# Designing a nanobody against a bacterial TetR family regulator domain

The target is a TetR family transcriptional regulator C-terminal domain-containing protein from Bacteria.

Target sequence: LFLAAFDAYRQQRTTDMQRVLEQEPARPAIEAFFHLLMGDLDTPALGCMSINQAVEMAPHDPEIRERVLTDFHRIEEALTRTIKRGQQSGSLTSPRSPRELARLLVLAYPGLQVMARAGYARTDLDDRLRLVLVNLDGGNQAH

Starting nanobody, numbered sequentially along the chain: QVQLQESGGGLVQAGGSLRLSCAASGNSISTWVMGWYRQAPGKEREFVAAISWLGSTTYADSVKGRFTISRDNAKNTVYLQMNSLKPEDTAVYYCASFPYGYWGQGTQVTVSS

Computed backbone of the complex, before any changes:
């Protein structure tokens, strides 16, 4: 019962994120993706588990672990496609591998969620997000 | 629900300027990604410009250097300054929220040669 409620939340969240990341152009789509993630800081109704609790439980519960890893992988794949599309169209100018950039973003967004729950001000989180997103801009590092 | 209302369109000669406004009501847009799109007769709607709450801006290649998107959070409003207008810029211009799918009703811009 708990897993069914958790899965319904996860499926809706994944659907919303994929829909946003499919929008053109890629740069605003990625920014909108982070907007949705930061909007989730007030914990959607999940019954008894938040995403932070799911990550903490993953080492001890194979069913939770499978779900957590699946979700990170799905988001990484979606971000990879979006970044590749942005590089092909010229809306993202970084020459770095789409997979590498997607991995950076997948690492960054849970960190922002944890910091938000720990009480960081929105302006601090925005500043950190700006630093992460600089990596989508080209020329500064490879040239 | 959020309503977006565009204004500022009109008839202008090539080389002229217009400033479009998009006023939002029903919710604050201060943390949203907002954008402008346009649709010319017989064409698909195309992206023009976007601005995020982080201050990042994105422009279509066809308008880069001529158009500037900005926002005024105190007025809950997004702007599009259009300079050096060309007949090819003639279209209905729509304000939209990027993640949520709210759209205005559009404002007509006509650039005569």
């Amino acid at each position: 019962l708990f897993l069914a409620a958790f899965d319904a939340y996860r499926q809706q969240r994944t659907t919303d994120m994929q829909r946003v990341l499919e929008q053109e152009p890629a740069r605003p789509a990625i920014e909108a993706f982070f907007h949705l993630l930061m909007g989730d800081l007030d914990t959607p109704a999940l019954g008894c588990m938040s995403i932070n609790q799911a990550v903490e439980m993953a080492p001890h519960d194979p069913e939770i672990r499978e779900r957590v890893l699946t979700d990170f992988h799905r988001i990484e794949e979606a971000l990879t496609r979006t970044i590749k599309r942005g590089q092909q169209s010229g809306s993202l100018t970084s020459p770095r591998s789409p997979r590498e950039l997607a991995r950076l973003l997948v690492l960054a967004y849970p960190g922002l969620q944890v910091m938000a729950r720990a009480g960081y001000a929105r302006t601090d989180l925005d500043d950190r997000l700006r630093l992460v997103l600089v990596n989508l801009d080209g020329g500064n590092q490879a040239h | 629900q959020v309503q977006l209302q565009e204004s500022g369109g009109g008839l202008v000669q090539a080389g002229g300027s217009l400033r479009l406004s998009c006023a939002a009501s029903g919710n604050s847009i201060s943390t949203w990604v907002m954008g402008w799109y346009r649709q010319a007769p017989g064409k698909e709607r195309e992206f023009v410009a976007a601005i995020s709450w982080l201050g990042s801006t994105t422009y279509a290649d066809s308008v880069k250097g001529r158009f500037t998107i900005s926002r005024d959070n105190a007025k809950n409003t997004v702007y599009l300054q259009m300079n050096s207008l060309k007949p090819e810029d003639t279209a209905v211009y729509y304000c939209a929220s990027f993640p949520y799918g709210y759209w205005g009703q559009g404002t007509q811009v006509t650039v005569s040669s």

Nothing here has been tested in a lab: the structures are computed models, and each effect is called from how a structure prediction model scores the interface.

## Round 1: p.Ser52Ile, p.Leu54Val and p.Phe98Leu

We begin with three mutations at once, two in CDR2 and one in CDR3. In the starting design, our first reference, the binder's Ser52 hydrogen-bonds to the target's Glu31 and packs against it. Leu54 packs on the target's Asp126, Leu129 and Arg130, with a backbone hydrogen bond to Arg130. Phe98 lies against target residues Gln23, Pro25 and Pro28.

The triple mutant falls far behind in the prediction, so the reference stays. The model cannot place any of the three new side chains with confidence. One plausible contributor is that isoleucine has no hydroxyl to offer Glu31, but the three effects cannot be separated here.

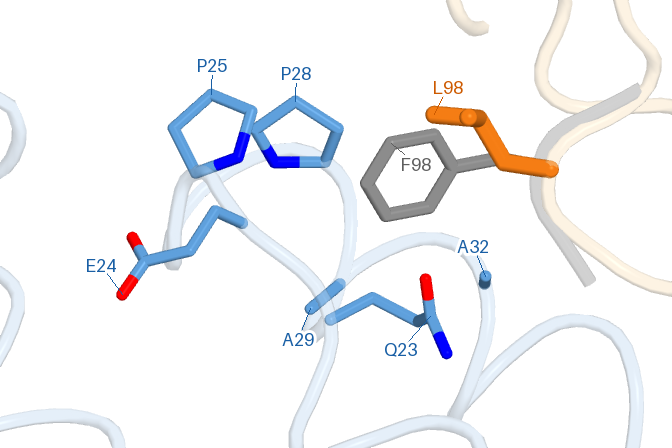
Close-up of p.Phe98Leu laid onto the earlier design's pose, with the old side chain in gray, the new one in orange and target residues Gln23, Glu24, Pro25, Pro28, Ala29 and Ala32 in blue. Each close-up shows one of several predicted models, with close polar atoms joined by dashes; the discussion ignores those that don't recur across predictions.

## Round 2: p.Thr58Val, p.Phe98Leu and p.Tyr100Val

The second round goes back to the same reference. Thr58, in CDR2, packs on the target's Pro28. Phe98 is the CDR3 residue we have just met. Its neighbour Tyr100 packs on the target's His35 and hydrogen-bonds to it.

Predicted binding is greatly reduced, and the reference is unchanged. Again, none of the new residues settles into a trustworthy position. Valine at 100 has neither the ring nor the hydroxyl of tyrosine, which may cost the His35 contact. Phe98Leu has now been present in two large losses, but always in company, so it remains a suspect only.

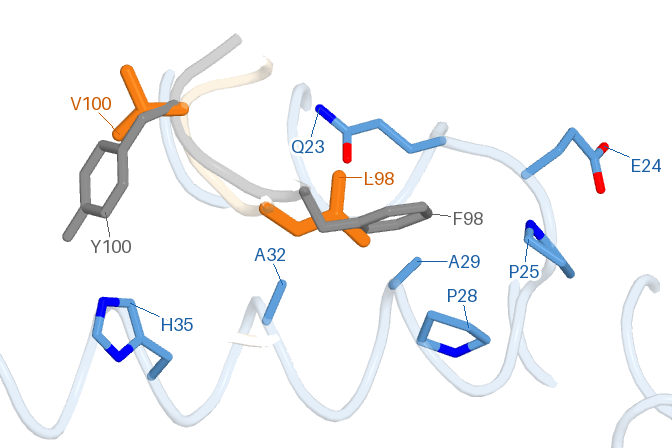
Close-up of p.Phe98Leu and p.Tyr100Val, with target residues Gln23, Glu24, Pro25, Pro28, Ala29, Ala32 and His35.

## Round 3: p.Ala50His

Now a single mutation. Ala50 sits in CDR2, and its small side chain packs on the target's Pro28.

Histidine here is predicted to impair binding severely, and the reference keeps its alanine. The model gives no reliable placement for the new side chain. A likely reason is size: histidine is much bulkier than alanine, as well as more polar, at a spot where a small nonpolar group rests on a proline.

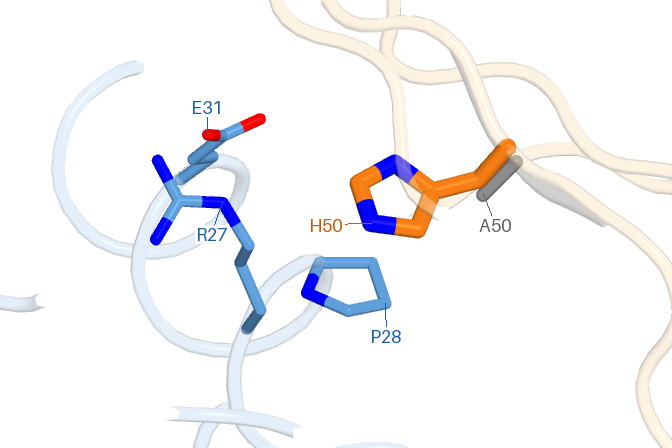
Close-up of p.Ala50His, with target residues Arg27, Pro28 and Glu31.

## Round 4: p.Leu54Tyr

We return to Leu54, this time alone. It packs on Asp126, Leu129 and Arg130 of the target, and its backbone hydrogen-bonds to Arg130.

The modelled interface improves, and Tyr54 is carried forward in a new reference. The tyrosine keeps the backbone bond to Arg130 and the packing on Asp126 and Arg130. It gives up Leu129, and gains both packing and a hydrogen bond at Glu31. Elsewhere, the binder's framework residue Tyr37 now hydrogen-bonds to the backbone of the target's Glu24, while Ser52 loses its contacts with Glu31. Tyrosine probably helps by pairing a large ring with a hydroxyl that can engage the acidic Glu31.

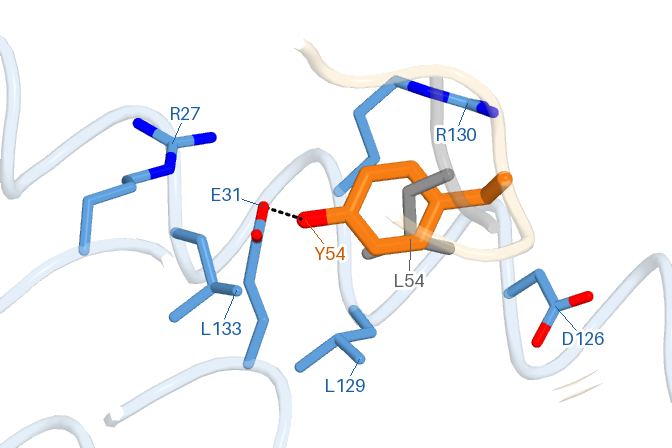
Close-up of p.Leu54Tyr, with target residues Arg27, Glu31, Asp126, Leu129, Arg130 and Leu133.

## Round 5: p.Tyr54Arg

The same position changes again, now from the new reference. Tyr54 touches Glu31, Asp126 and Arg130 of the target, a mix of negative and positive charge. Arginine could be attracted to the first two and repelled by the third.

It comes out far behind in the prediction, and Tyr54 stays. The arginine has no dependable pose, so there are no new contacts to read. Repulsion from the target's Arg130 may contribute, but the nearby acids pull the other way, and the model does not settle the matter.

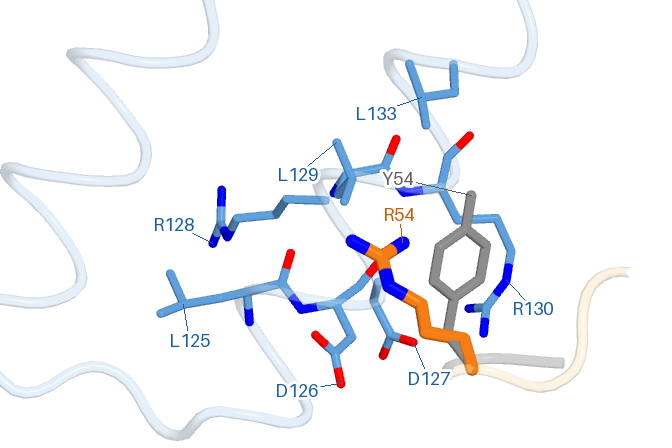
Close-up of p.Tyr54Arg laid onto the earlier design's pose, with target residues Leu125, Asp126, Asp127, Arg128, Leu129, Arg130 and Leu133.

## Round 6: p.Phe98His

Here is position 98 on its own. In the current reference, Phe98 packs on the target's Gln23, Pro25 and Pro28, and its backbone hydrogen-bonds to Gln23.

With histidine, the modelled interface deteriorates sharply, and the reference holds. His98 keeps the backbone bond and adds a side-chain hydrogen bond to Gln23, but all the listed packing of Phe98 disappears. Tyr54 picks up Leu129, which does not rescue the design. It seems that one more polar contact does not repay the loss of a greasy ring against the two prolines.

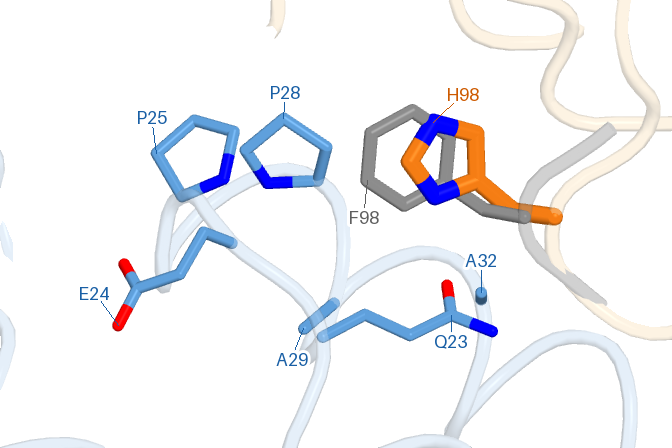
Close-up of p.Phe98His, with target residues Gln23, Glu24, Pro25, Pro28, Ala29 and Ala32.

## Round 7: p.Phe98Thr, p.Pro99Ser and p.Tyr100Met

This round rewrites three consecutive CDR3 residues. Phe98 has the contacts just described. Pro99 packs on the target's Ala32, His35 and Leu36, and its backbone hydrogen-bonds to Arg19. Tyr100 packs on His35 and Leu36 and hydrogen-bonds to His35.

The prediction places the triple mutant far behind the reference, which is retained. All three replacements are left without a confident position. The set removes both aromatic rings from this stretch, a likely source of trouble, though the share owed to each mutation is unknown.

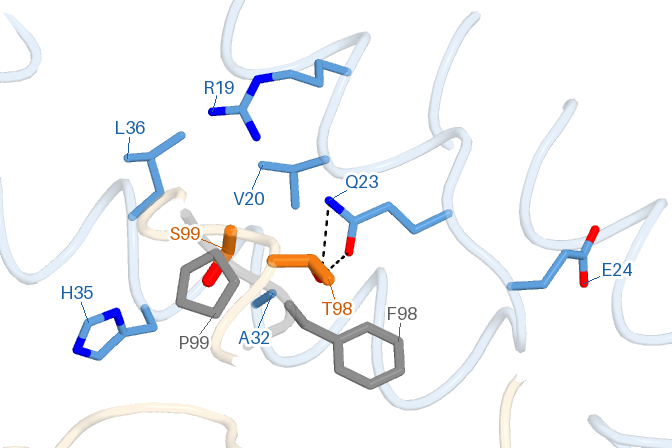
Close-up of p.Phe98Thr and p.Pro99Ser, with target residues Arg19, Val20, Gln23, Glu24, Ala32, His35 and Leu36.

## Round 8: p.Pro99Leu

Next comes Pro99 by itself, with its packing on Ala32, His35 and Leu36 and its backbone bond to Arg19.

Leucine comes out behind, though not by the wide margin seen in several other rounds. The reference keeps its proline. Leu99 preserves the backbone bond and the packing on His35 and Leu36, but loses Ala32, and neighbouring Tyr100 loses Leu36. Both residues are nonpolar, which may be why much of the contact survives; the lost packing fits the weaker result.

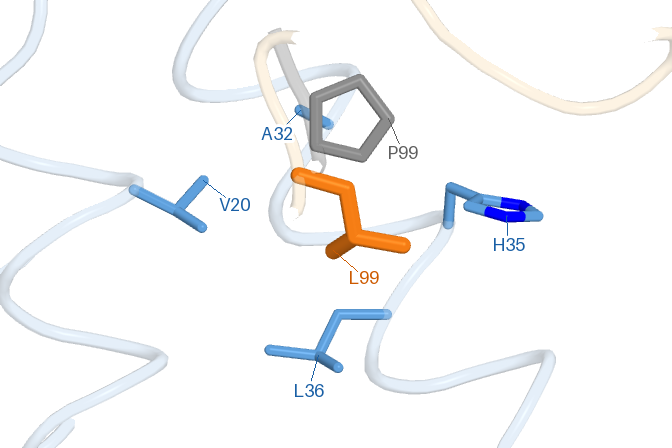
Close-up of p.Pro99Leu, with target residues Val20, Ala32, His35 and Leu36.

## Round 9: p.Phe98Gln

Glutamine now takes the place of Phe98, the ring that packs on Gln23, Pro25 and Pro28 of the target.

Predicted binding is strongly reduced, and Phe98 remains in the reference. The glutamine cannot be placed confidently. Its side chain is polar and has no ring, so it is probably a poor substitute beside two prolines.

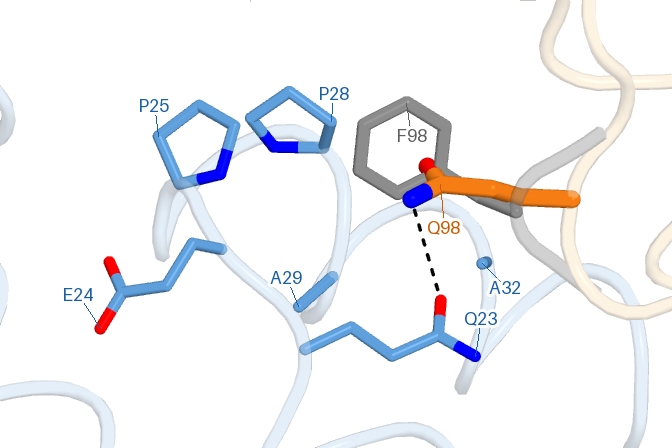
Close-up of p.Phe98Gln, with target residues Gln23, Glu24, Pro25, Pro28, Ala29 and Ala32.

## Round 10: p.Thr31Ile, p.Ala50Met and p.Tyr54Arg

Three mutations span CDR1 and CDR2. The backbone of Thr31 hydrogen-bonds to the target's His35. Ala50 packs on Pro28, and Tyr54 contacts Glu31, Asp126 and Arg130.

The combination is predicted to impair binding badly, so nothing is carried forward. No new side chain has a clear pose. Tyr54Arg alone gave a large loss from this same reference, so it could account for much of this one. What Ile31 and Met50 add cannot be told.

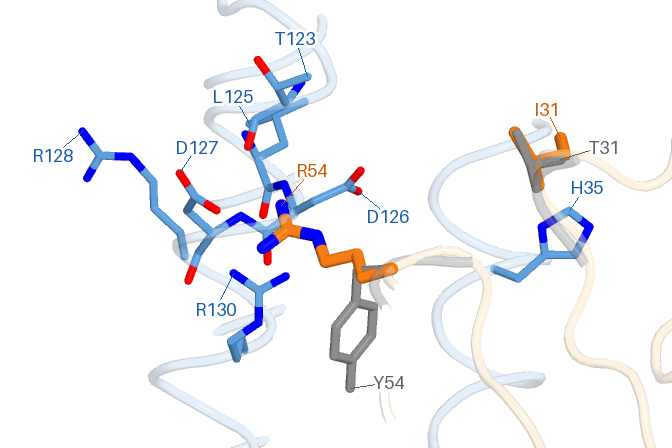
Close-up of p.Tyr54Arg and p.Thr31Ile laid onto the earlier design's pose, with target residues His35, Thr123, Leu125, Asp126, Asp127, Arg128 and Arg130.

## Round 11: p.Tyr100Ser

Tyr100 gets its own test. It packs on the target's His35 and Leu36 and hydrogen-bonds to His35.

Serine leaves the modelled interface much worse, and the reference retains Tyr100. Ser100 makes only marginal contact, with Gln23. The disturbance spreads: Pro99 loses His35 and Leu36 while gaining Val20, and Phe98 loses its backbone bond to Gln23. Serine keeps a hydroxyl but is far smaller and has no ring, so it probably cannot fill tyrosine's place.

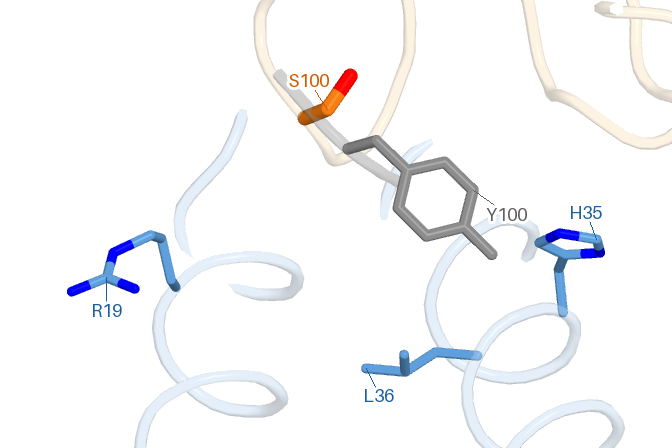
Close-up of p.Tyr100Ser, with target residues Arg19, His35 and Leu36.

## Round 12: p.Phe98Ala

At position 98, the ring that covers Gln23, Pro25 and Pro28 is now cut back to a single methyl group.

The alanine variant ranks far behind in the prediction, leaving the reference as it was. The new residue has no well-defined pose. Alanine is nonpolar like phenylalanine, so the likely problem is the missing bulk of the ring.

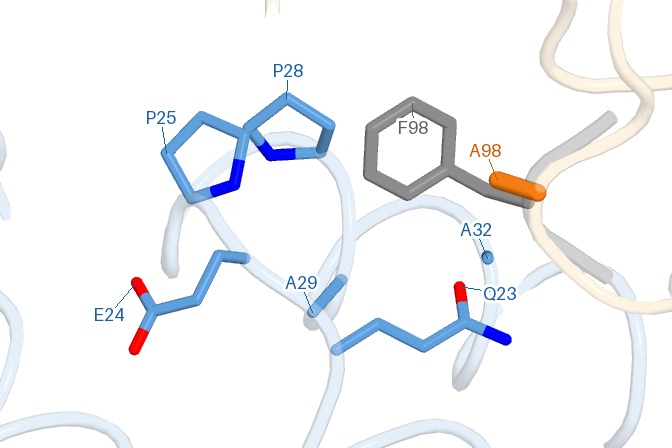
Close-up of p.Phe98Ala, with target residues Gln23, Glu24, Pro25, Pro28, Ala29 and Ala32.

## Round 13: p.Tyr54Leu, p.Thr57Ile and p.Phe98Tyr

One of these three mutations undoes an earlier step: Tyr54, which contacts Glu31, Asp126 and Arg130, reverts to the starting leucine. Thr57, also in CDR2, has no steady contact with the target. Phe98 becomes tyrosine, which keeps an aromatic ring and adds a hydroxyl.

The triple mutant comes out ahead, and all three mutations enter the new reference. Leu54 again packs on Asp126, Leu129 and Arg130 and keeps its backbone bond to Arg130. Ile57 still has no steady contact. Tyr98 keeps the backbone bond to Gln23 and packs on Gln23, Glu24, Pro28, Ala29 and Ala32, while its side chain hydrogen-bonds to the backbone of Glu24. Ser52 regains its packing and hydrogen bond at Glu31, Thr31 now packs on Arg122, and Thr58 loses Pro28.

Tyr98's added polar contact is a reasonable explanation, but the round does not isolate it.

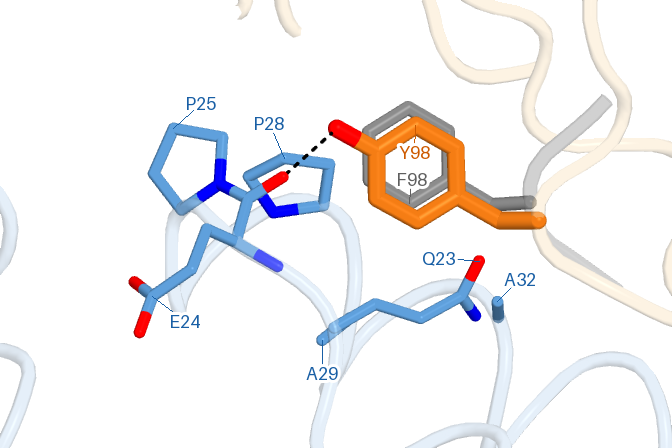
Close-up of p.Phe98Tyr, with target residues Gln23, Glu24, Pro25, Pro28, Ala29 and Ala32.

## Round 14: p.Thr31Lys, p.Thr58Val and p.Tyr98Gly

From the updated reference, three loop residues change. Thr31 hydrogen-bonds to the target's His35 through both backbone and side chain, and packs on Arg122. Thr58 only grazes Pro25, Arg27 and Pro28. Tyr98 has the broad set of contacts just listed.

Predicted binding drops steeply, and the reference stands. Val58 actually packs more firmly on Pro25, Arg27 and Pro28. Lys31 keeps its backbone bond and its packing, but puts a positive charge close to the target's Arg122. Gly98 has only a faint contact with Gln23. Nearby, Leu54 gains packing on Glu31, Ser52 loses its own there, and Pro99 loses His35. The missing side chain at 98 is a likely contributor, though the mutations are not separated.

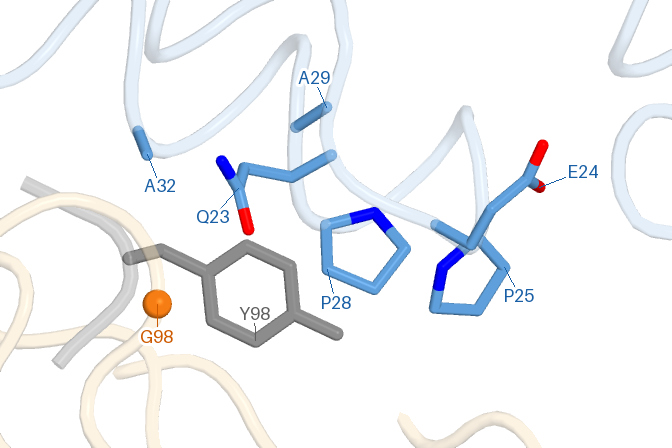
Close-up of p.Tyr98Gly, with target residues Gln23, Glu24, Pro25, Pro28, Ala29 and Ala32.

## Round 15: p.Val33Leu, p.Ser56Leu and p.Pro99Glu

One mutation falls in each CDR. Val33 packs on the target's Pro28, Glu31 and Ala32. Ser56 has only slight contact with Arg27 and Glu31. Pro99 packs on His35 and Leu36.

The design drops far behind in the prediction, and the reference is kept. Leu33 reproduces valine's contacts, and Leu56 packs on Glu31. Glu99 packs on Ala32 and His35, hydrogen-bonds to His35, and makes a backbone bond to Arg19, but loses Leu36. Thr58 gains Pro28. Against that, Tyr100 loses its hydrogen bond to His35, Trp32 loses its packing there, and Ser52 loses its packing on Glu31. A charged residue replacing proline beside a leucine may be part of the cause, but the combination hides each share.

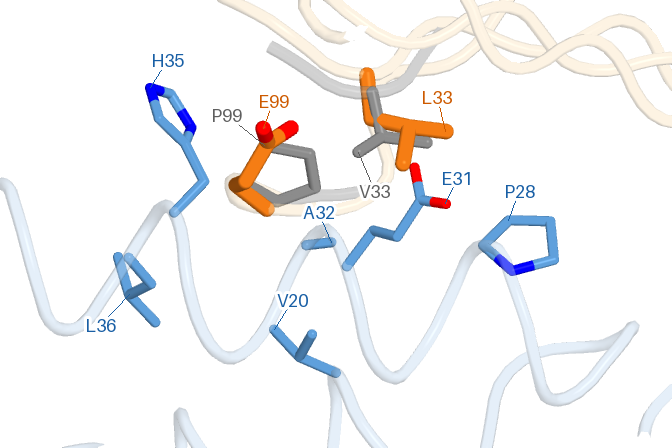
Close-up of p.Pro99Glu and p.Val33Leu, with target residues Val20, Pro28, Glu31, Ala32, His35 and Leu36.

## Round 16: p.Ser52Asp

Ser52 finally stands alone. It packs on the target's Glu31 and hydrogen-bonds to it.

Aspartate is predicted to impair binding greatly, and Ser52 stays in the reference. The model finds no convincing position for Asp52. Charge offers a simple explanation: aspartate and Glu31 are both normally negative, so they should repel.

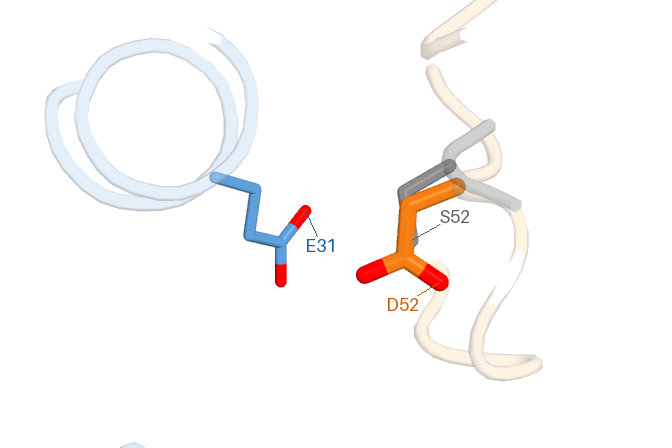
Close-up of p.Ser52Asp, with target residue Glu31.

## The best design, and what this target wants

The best design is the one from Round 13. It is predicted to be far ahead of the start, from which it differs only by p.Thr57Ile and p.Phe98Tyr, since position 54 is leucine again.

Final sequence: QVQLQESGGGLVQAGGSLRLSCAASGNSISTWVMGWYRQAPGKEREFVAAISWLGSITYADSVKGRFTISRDNAKNTVYLQMNSLKPEDTAVYYCASYPYGYWGQGTQVTVSS

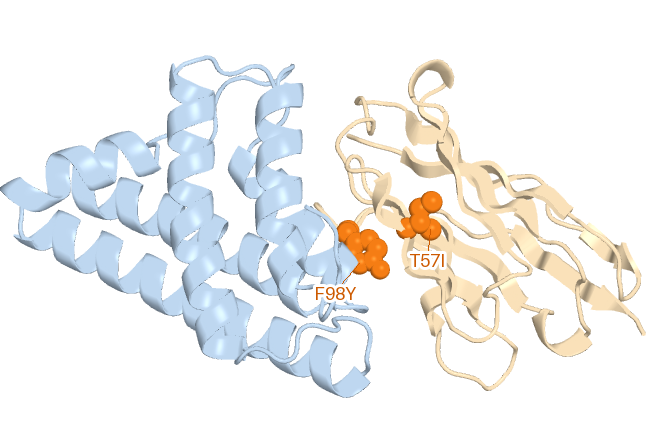
The whole final complex, with the target in pale blue, the binder in pale orange and the side chains that differ from the start as orange spheres.

The predictions favor a large aromatic residue at binder position 98, over the target's Gln23, Glu24 and Pro28. Phenylalanine serves there, and tyrosine sits in the best design, though its share of the gain is not isolated. Histidine, glutamine and alanine each fail badly alone; leucine, threonine and glycine appear only in losing combinations.

Tyr100 is the other key ring, held against His35 and Leu36. Serine is a poor replacement, while valine and methionine were tried only in company. Between the two rings, proline is favored at 99: leucine alone is worse, and serine and glutamate belong to losing sets.

In CDR2, position 52 wants a small, uncharged side chain that can hydrogen-bond to Glu31, and aspartate should be avoided. Position 50 favors small alanine against Pro28, not histidine. Position 54 accepts leucine or tyrosine beside Asp126 and Arg130, with the better choice perhaps depending on the rest of the design; arginine is strongly disfavored.

Thr31, Val33, Phe47 and Trp53 also line the modelled interface. The first two were changed only in combinations and the last two never, so keeping them is the cautious choice, not a tested rule. Overall, the predictions favor aromatic rings in CDR3, a small CDR2 surface near Pro28, and no added negative charge facing Glu31.